A nanobody against a PRD domain-containing protein

The surface this nanobody covers on its target, a PRD domain-containing protein from Vagococcus acidifermentans, is made of several helices and a long connecting stretch that is mostly loop. Methionine, phenylalanine, leucine and isoleucine side chains form a hydrophobic patch, and beside it one helix presents a polar strip of asparagine, histidine, glutamate and arginine. All structures and changes in binding described here are computed, not measured.

The target sequence is MISNERRGIVDVHTQKAEILTNSPDREALEKTMSFIDGLLSEKDIKPTPVQYVVMMNHVNEMIKRSITQDRLPEFDLEMFADVSEESLGMAMQVVECIGKLSEEEGYLLSIHFETAKNN

The starting nanobody, a VHH of 124 residues, is QVQLVESGGGLVQTGDSLRLSCAASGRLASLLDMGWFRQAPGKERELVAAIRFIGGSTYYADFAKGRFTISRDNAKNMLYLRMSSLKPEDTAVYYCAAVLPDLPPSYWDELAYWGQGTQVTVSS

In silico complex, binder last:
Amino acid sequence: MISNERRGIVDVHTQKAEILTNSPDREALEKTMSFIDGLLSEKDIKPTPVQYVVMMNHVNEMIKRSITQDRLPEFDLEMFADVSEESLGMAMQVVECIGKLSEEEGYLLSIHFETAKNN
Amino acid sequence: QVQLVESGGGLVQTGDSLRLSCAASGRLASLLDMGWFRQAPGKERELVAAIRFIGGSTYYADFAKGRFTISRDNAKNMLYLRMSSLKPEDTAVYYCAAVLPDLPPSYWDELAYWGQGTQVTVSS
Repeated sequence: MISNERRGIVDVHTQKAEILTNSPDREALEKTMSFIDGLLSEKDIKPTPVQYVVMMNHVNEMIKRSITQDRLPEFDLEMFADVSEESLGMAMQVVECIGKLSEEEGYLLSIHFETAKNN
Repeated sequence: QVQLVESGGGLVQTGDSLRLSCAASGRLASLLDMGWFRQAPGKERELVAAIRFIGGSTYYADFAKGRFTISRDNAKNMLYLRMSSLKPEDTAVYYCAAVLPDLPPSYWDELAYWGQGTQVTVSS
């Protein structure tokens, strides 16, 4: 079976810096990522550097939606049946940390925690 | 963790149609945004089309509009690109890509899962 591994060099440091620079609210993003770091440590979940950057980018998009109030469309929550209650619970805490977000945001973010949990 | 396997490439003539397929597998593969990129020799890889997991909205590069159609079959975890009215300029390796939802396309090149690519060659 051919591996689907990412090819080329991933510059995680540069990607994190770009996300922060382009954020509409850098302070909120940093606060939220610190909160997430605490949750990850508490649950002994260790995302890879790439997984962390992808999650950070997603959190920045959540912050944008919190500011603009352009809510996610409703979707079929049964599609998330394989996401653990732990991952969803962590994601819902992040939704509360950011504020002014719909519950759909927790379901999308939970995929990031679930992916990292399976390392 | 996610595996992507493209198929359906080949040698065709100007004006022909071709359908590319991408099989996605792995845990949570059904919850990904997906798309097609292409890379011609000596050129940078460029987005062709994308389809979002949530809402199913699609995006097409200008060169693809009206000629290419992206679609997906969530039950089979398959992504498709139907290409019609092919031109020699469409000659490239076509790659399937997948990301966790909500990643802007500008970050896909660095952060996506990628397939191995399938060659499409369009002769005059």

Residues are numbered sequentially along each chain, without an antibody numbering scheme. At the start, the binder's L31 in CDR1 and F53 and I54 in CDR2 cover the hydrophobic patch, which includes target M79, F80, L108 and I111. Binder R27 pairs with target E114, while CDR3 follows the target helix from V53 to R65. Each variant is made from the best design so far, the parent, and compared with it.

L103Q, in CDR3, likely favors complex formation. The leucine simply rests against target N57. Glutamine lies against target V54 and hydrogen bonds to both its backbone and N57, so an amide seems to make use of polar groups that a hydrocarbon cannot satisfy. Binder Y107 also gains a hydrogen bond to target Q15. This variant becomes the parent.

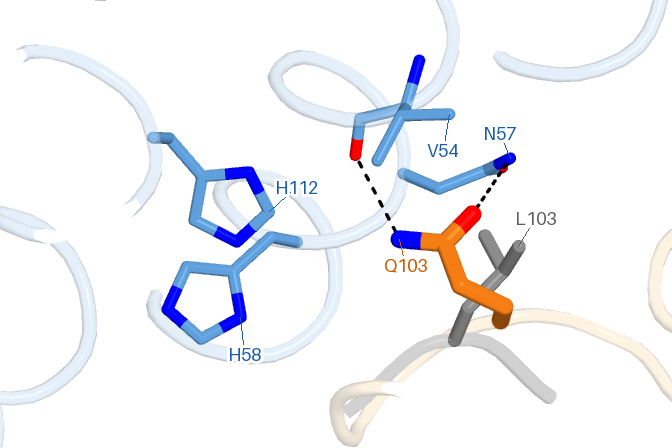
L103Q beside target V54, N57, H58 and H112, with the old side chain gray, the new one orange and target residues blue. In every panel, a dashed line is a polar contact in that particular model; the text follows the consensus of the predictions, so the two can differ.

If D102Q and E110Y are introduced together in CDR3, the prediction is essentially unchanged binding. Binder D102 hydrogen bonds to target H58 and forms a salt bridge with R65, at the price of sitting near the like charge of E61. Glutamine gives up the H58 bond but avoids the repulsion, hydrogen bonds to R65 and reaches target L108. At binder position 110, a glutamate that only grazes the target becomes a tyrosine leaning on target R7 and D11, while binder Y107 loses its bond to Q15. Gains and losses may cancel, and the parent stays.

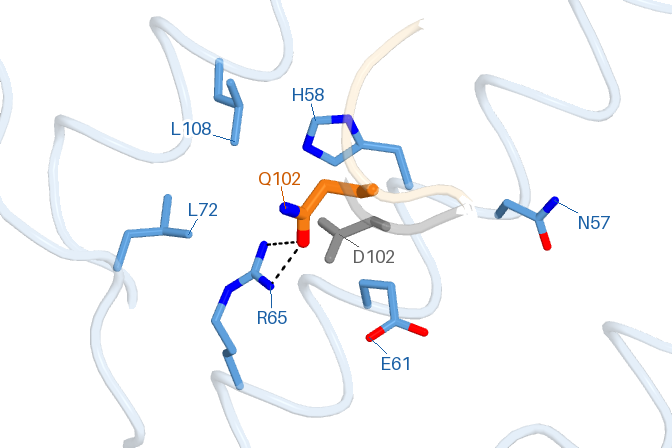
D102Q among target H58, E61, R65 and L108.

L31A with F53W makes predicted binding much weaker. In the parent, L31 touches target F75, M79 and F80, whereas alanine reaches only F80. The tryptophan trades target P73 for F75, M79 and L108. The binder settles differently, and its Q103 loses the hydrogen bonds to target V54 and N57. Poorer filling of the hydrophobic patch is plausible, though neither substitution can be blamed alone. Both are dropped.

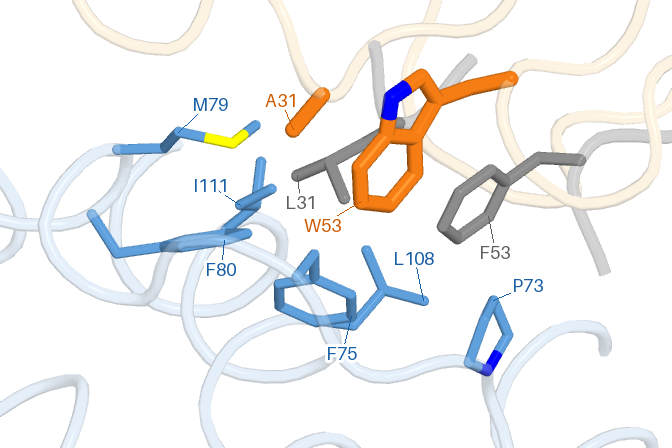
L31A and F53W with target P73, F75, M79, F80 and L108.

After D102Y, the binder is expected to hold the target more loosely than the parent does. The ring finds target L72 and L108 but abandons the hydrogen bond to H58 and the salt bridge with R65. Hydrophobic contact apparently does not repay leaving these polar partners, even with the E61 repulsion gone, so aspartate stays.

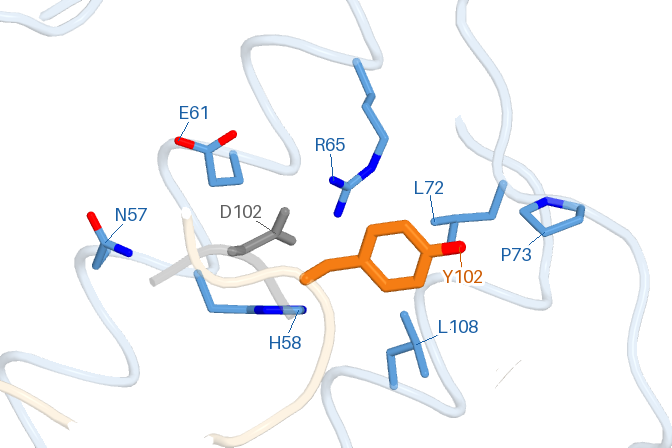
D102Y near target H58, E61, R65, L72 and L108.

Swapped into the parent, G55R boosts modelled binding. This CDR2 glycine has no lasting contact with the target. Arginine reaches the target loop, forming a salt bridge with D70, hydrogen bonding to the backbone of R71 and lying along P73. Its length and its charged, hydrogen-donating tip probably let it extend the edge of the interface. Elsewhere, binder Q103 closes against target N57 and binder Y107 loses its bond to target Q15. G55R is carried forward.

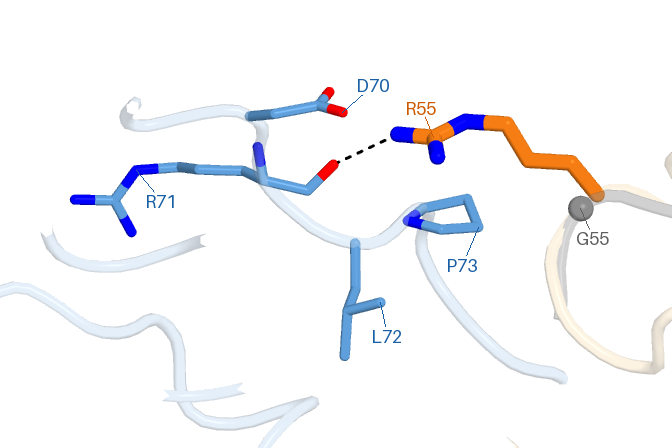
G55R beside target D70, R71, L72 and P73, with the old binder laid onto the new pose.

Binding under L31W and I54V is predicted to be severely impaired. The local contacts do not explain this well: tryptophan keeps target M79, F80 and I111 and adds V83 and a hydrogen bond to the M79 backbone, while valine touches the same target residues as isoleucine. The binder moves, however, and its Y107 and E110 lose hydrogen bonds to target E18 and Q15, respectively. The bulky indole may force that movement, but the pair leaves the cause open. The parent is retained.

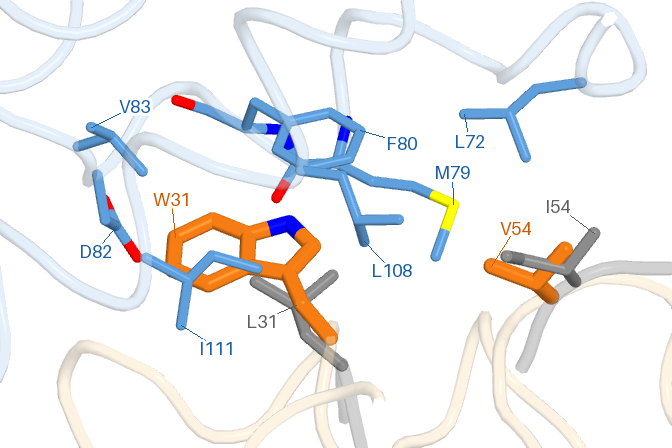
L31W and I54V with target L72, M79, F80, V83, L108 and I111.

R52T together with D102R likely disfavors complex formation by a wide margin. Binder position 52 makes no steady contact with either side chain. Arginine at 102 loses the aspartate's polar interactions and brings a positive charge close to target R65, while touching L72 and L108. The pose changes, and binder R55 loses its salt bridge with target D70. Charge reversal is the natural suspect, although R52T could affect the shape of CDR2. Neither is kept.

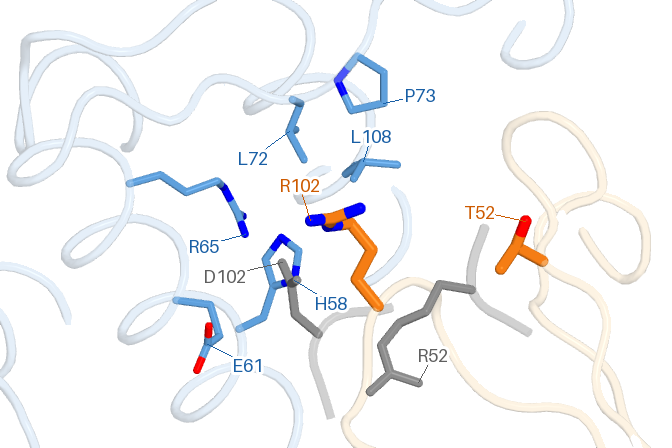
D102R and R52T with target H58, E61, R65, L72 and L108.

If P101K is introduced, the computed verdict is a large impairment. In the parent, this CDR3 proline only brushes target H58 and L108. With lysine, the binder cannot be placed reliably, so there are no new contacts to interpret. Proline may hold the loop in shape, or there may be no room for a long charged chain. Proline stays.

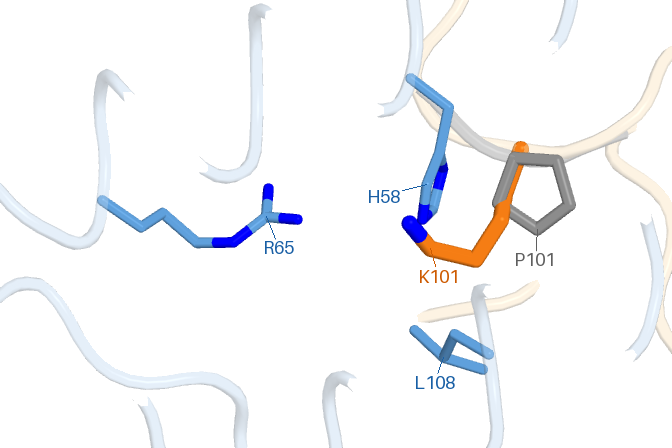
P101K with target H58, R65 and L108.

I54F makes predicted binding weaker. The CDR2 isoleucine fits against target L72, P73 and L108, and phenylalanine exchanges P73 for F75. Next door, binder R55 loses its hydrogen bond to the target R71 backbone, and binder Q103 sits less snugly against target N57. The ring seems to suit this spot in chemistry but not in shape, and it is not kept.

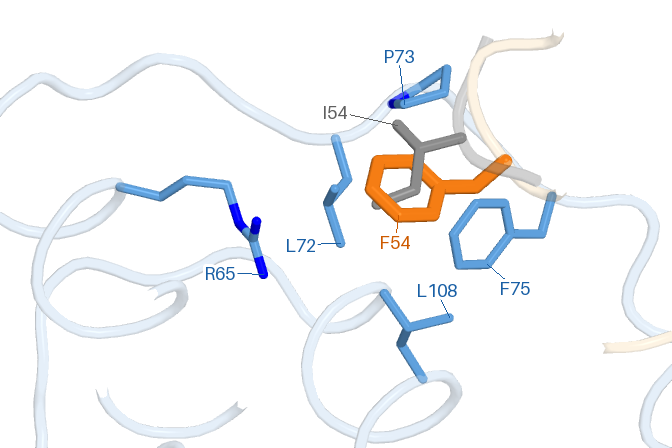
I54F among target L72, P73, F75 and L108.

After L28F and D109N, the binder is modelled as gripping the target more tightly than the parent does. The CDR1 leucine touches only target E114, whereas phenylalanine also spans D82, V83 and I111, extending coverage of the hydrophobic patch, although binder F53 loses touch with target F80. Position 109 in CDR3 has no consistent partner before or after. The contacts point to the ring, but an indirect effect of removing the charge cannot be excluded. Both substitutions enter the parent.

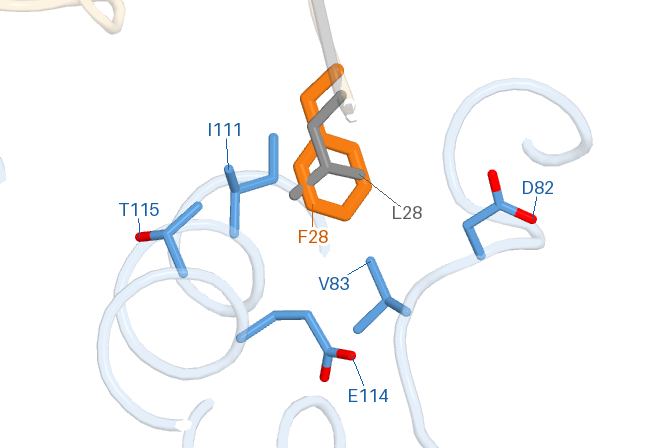
L28F against target D82, V83, I111 and E114.

Placed in this parent, L111R impairs predicted binding. The leucine, late in CDR3, covers target V53 and V54, and arginine retains only V54. The binder shifts and its Q103 lets go of target N57, which now bonds to the backbone of binder D102. A long, charged side chain is probably awkward beside these valines. Leucine stays.

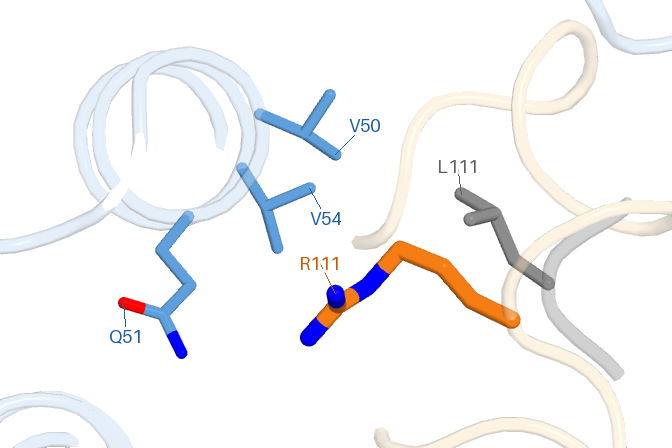
L111R near target V50, Q51 and V54, with the old binder laid onto the new pose.

Binding under D102E is computed to be impaired. Glutamate keeps the salt bridge with target R65 and remains near E61, but loses the hydrogen bond to H58. The earlier glutamine variant, which also carried E110Y, lost that bond at no net cost. The trouble may therefore be losing it while still paying for a negative charge beside E61. Aspartate is retained.

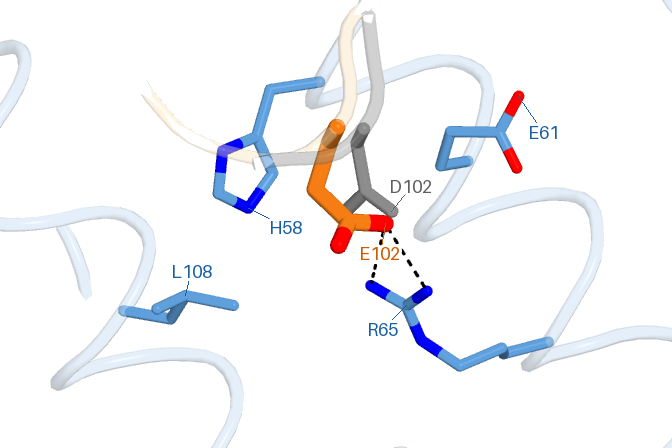
D102E among target H58, E61, R65 and L108.

F28Y likely leaves complex formation about where it is. Tyrosine preserves the ring's contacts, adds target T115 and hydrogen bonds to target D82. Binder R27 gains a salt bridge with D82 but no longer rests against target E114. The new polar interactions may only repay the cost of taking those groups out of water. The parent keeps phenylalanine.

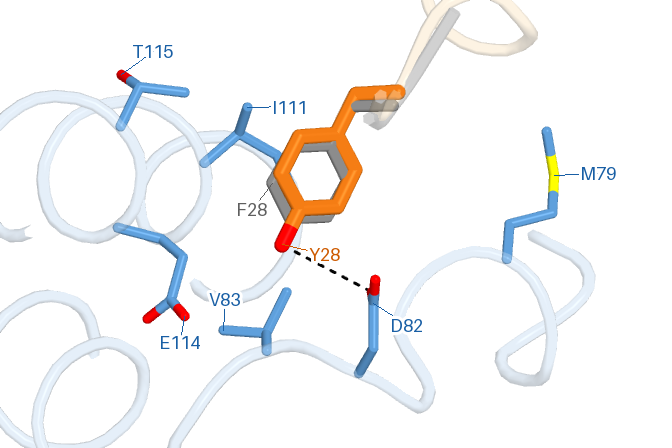
F28Y against target D82, V83, I111, E114 and T115.

If L111Q is introduced, no appreciable change in binding is predicted. Like arginine, glutamine keeps target V54 and loses V53. The V53 contact thus looks dispensable, and arginine's penalty more likely comes from its charge or size and the accompanying movement. The parent is unchanged.

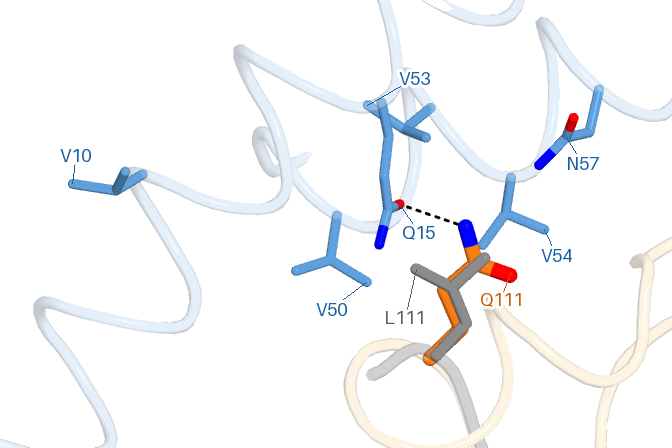
L111Q near target V50, V53 and V54.

F28N with F53Y makes modelled binding far weaker. Asparagine gives up the ring's whole footprint and merely skims target M79, while tyrosine at 53 retains target F75 but loses M79 and L108. The binder repositions, and its R27 leaves target E114 and the D82 backbone for a salt bridge with the D82 side chain. Both substitutions reduce hydrophobic contact, so both may contribute, and neither is kept.

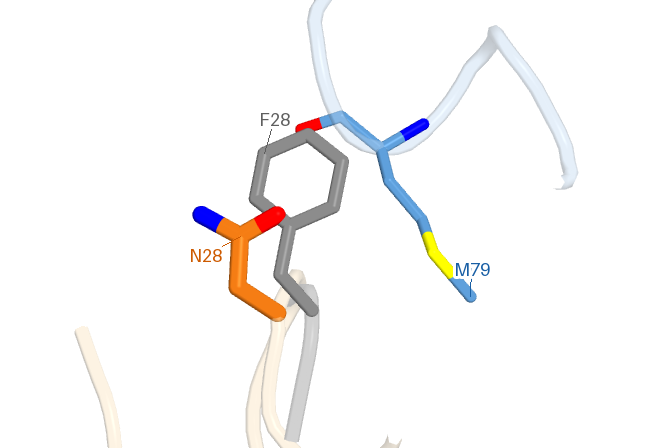
F28N near target M79, with the old binder laid onto the new pose.

After P104E and N109D, the binder is expected to hold on about as tightly as the parent. Glutamate at 104 in CDR3 loses the proline's contact with target N57 and approaches the like charge of target E61. Position 109, restored to aspartate, still has no regular partner. The contacts would suggest a penalty, so they do not explain this tolerance. The parent stays.

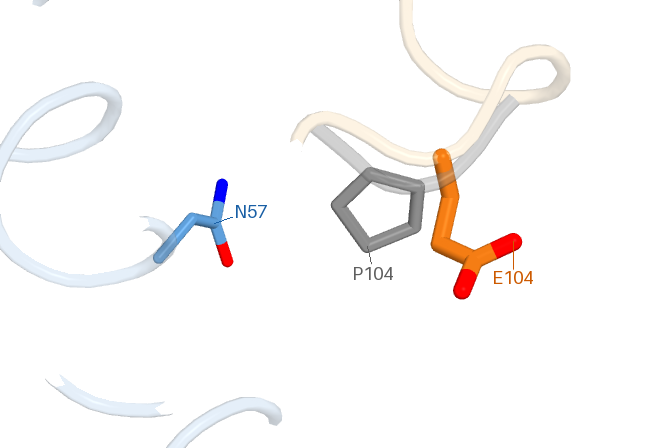
P104E beside target N57.

Swapped in together, F28G and L111N impair predicted binding. Glycine removes the ring from the hydrophobic patch, and binder R27 again loses its hold on target E114 and the D82 backbone. Asparagine at 111 touches target V50 and V54 and hydrogen bonds to Q15. Since glutamine is tolerated there, the missing ring is the likelier cause, though this variant does not isolate it. Both are dropped.

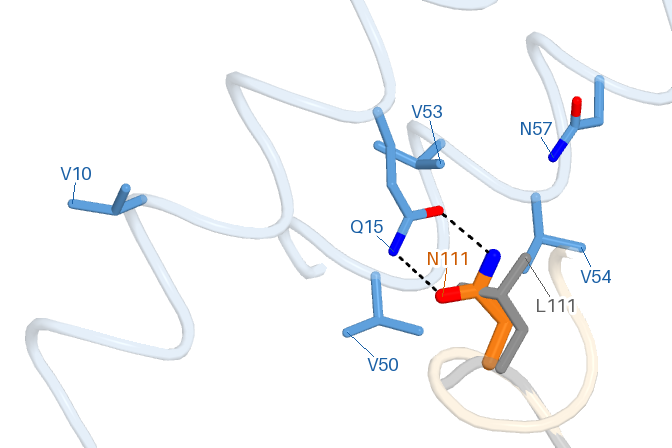
L111N with target Q15, V50, V53 and V54.

Binding under L100A and P104I is predicted to be greatly impaired. Binder L100 bridges target V54 and H112, whereas alanine scarcely reaches H112. Isoleucine at 104 keeps target N57 and adds Q15 and V53. The binder moves and gains hydrogen bonds involving backbone groups, but its Q103 loses those to target V54 and N57, and its I54 leaves target P73. A cavity at 100, an altered loop at 104, or both could be responsible. The parent stands.

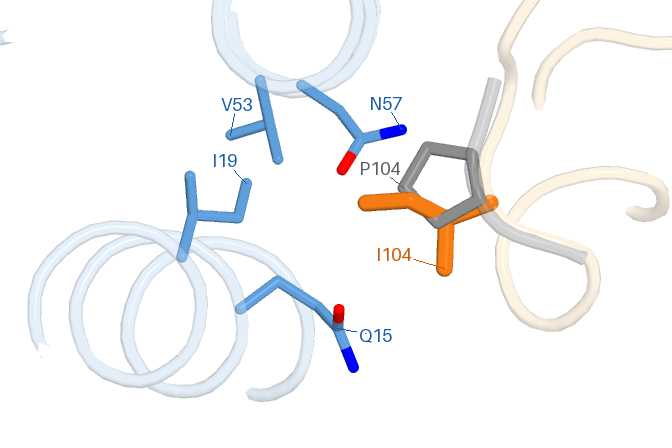
P104I near target Q15, I19, V53 and N57, with the old binder laid onto the new pose.

The best design overall carries L28F, G55R, Q in place of L103 (L103Q) and D109N. Its predicted binding is far better than that of the starting nanobody, and its interface is modelled with confidence.

Its sequence is QVQLVESGGGLVQTGDSLRLSCAASGRFASLLDMGWFRQAPGKERELVAAIRFIRGSTYYADFAKGRFTISRDNAKNMLYLRMSSLKPEDTAVYYCAAVLPDQPPSYWNELAYWGQGTQVTVSS

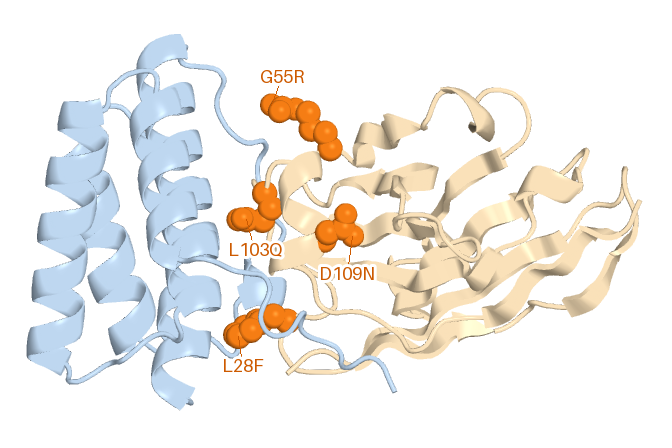
The final complex, with the target pale blue, the binder pale orange and side chains that differ from the start as orange spheres.

The predictions favor a binder that covers the hydrophobic patch with well-sized side chains. That means an aromatic ring at binder position 28, phenylalanine or tyrosine, over target V83 and I111, with binder R27 alongside to pair with target E114. Binder L31, F53 and I54 cover the rest, and every variant that alters them fares worse. At the rim, arginine at binder position 55 is favored. In the final model it holds the target R71 backbone and P73, although the D70 salt bridge does not persist.

Along the polar strip, the predictions favor glutamine at binder position 103, bonding to target N57 and the V54 backbone, and aspartate at 102, engaging target H58 and R65. Glutamine is tolerated at 102, at least alongside E110Y. Binder P101 is best kept, as probably is L100, while 111 accepts leucine or glutamine and 109 shows no clear preference. The things to avoid in the binder are tyrosine, glutamate and probably arginine at 102, lysine at 101, phenylalanine at 54 and arginine at 111. On the evidence of paired substitutions, small side chains at 28, 31 and 100 and tryptophan at 31 or 53 are also suspect. Extra contacts bring no predicted benefit in any variant where the binder is pushed out of its pose.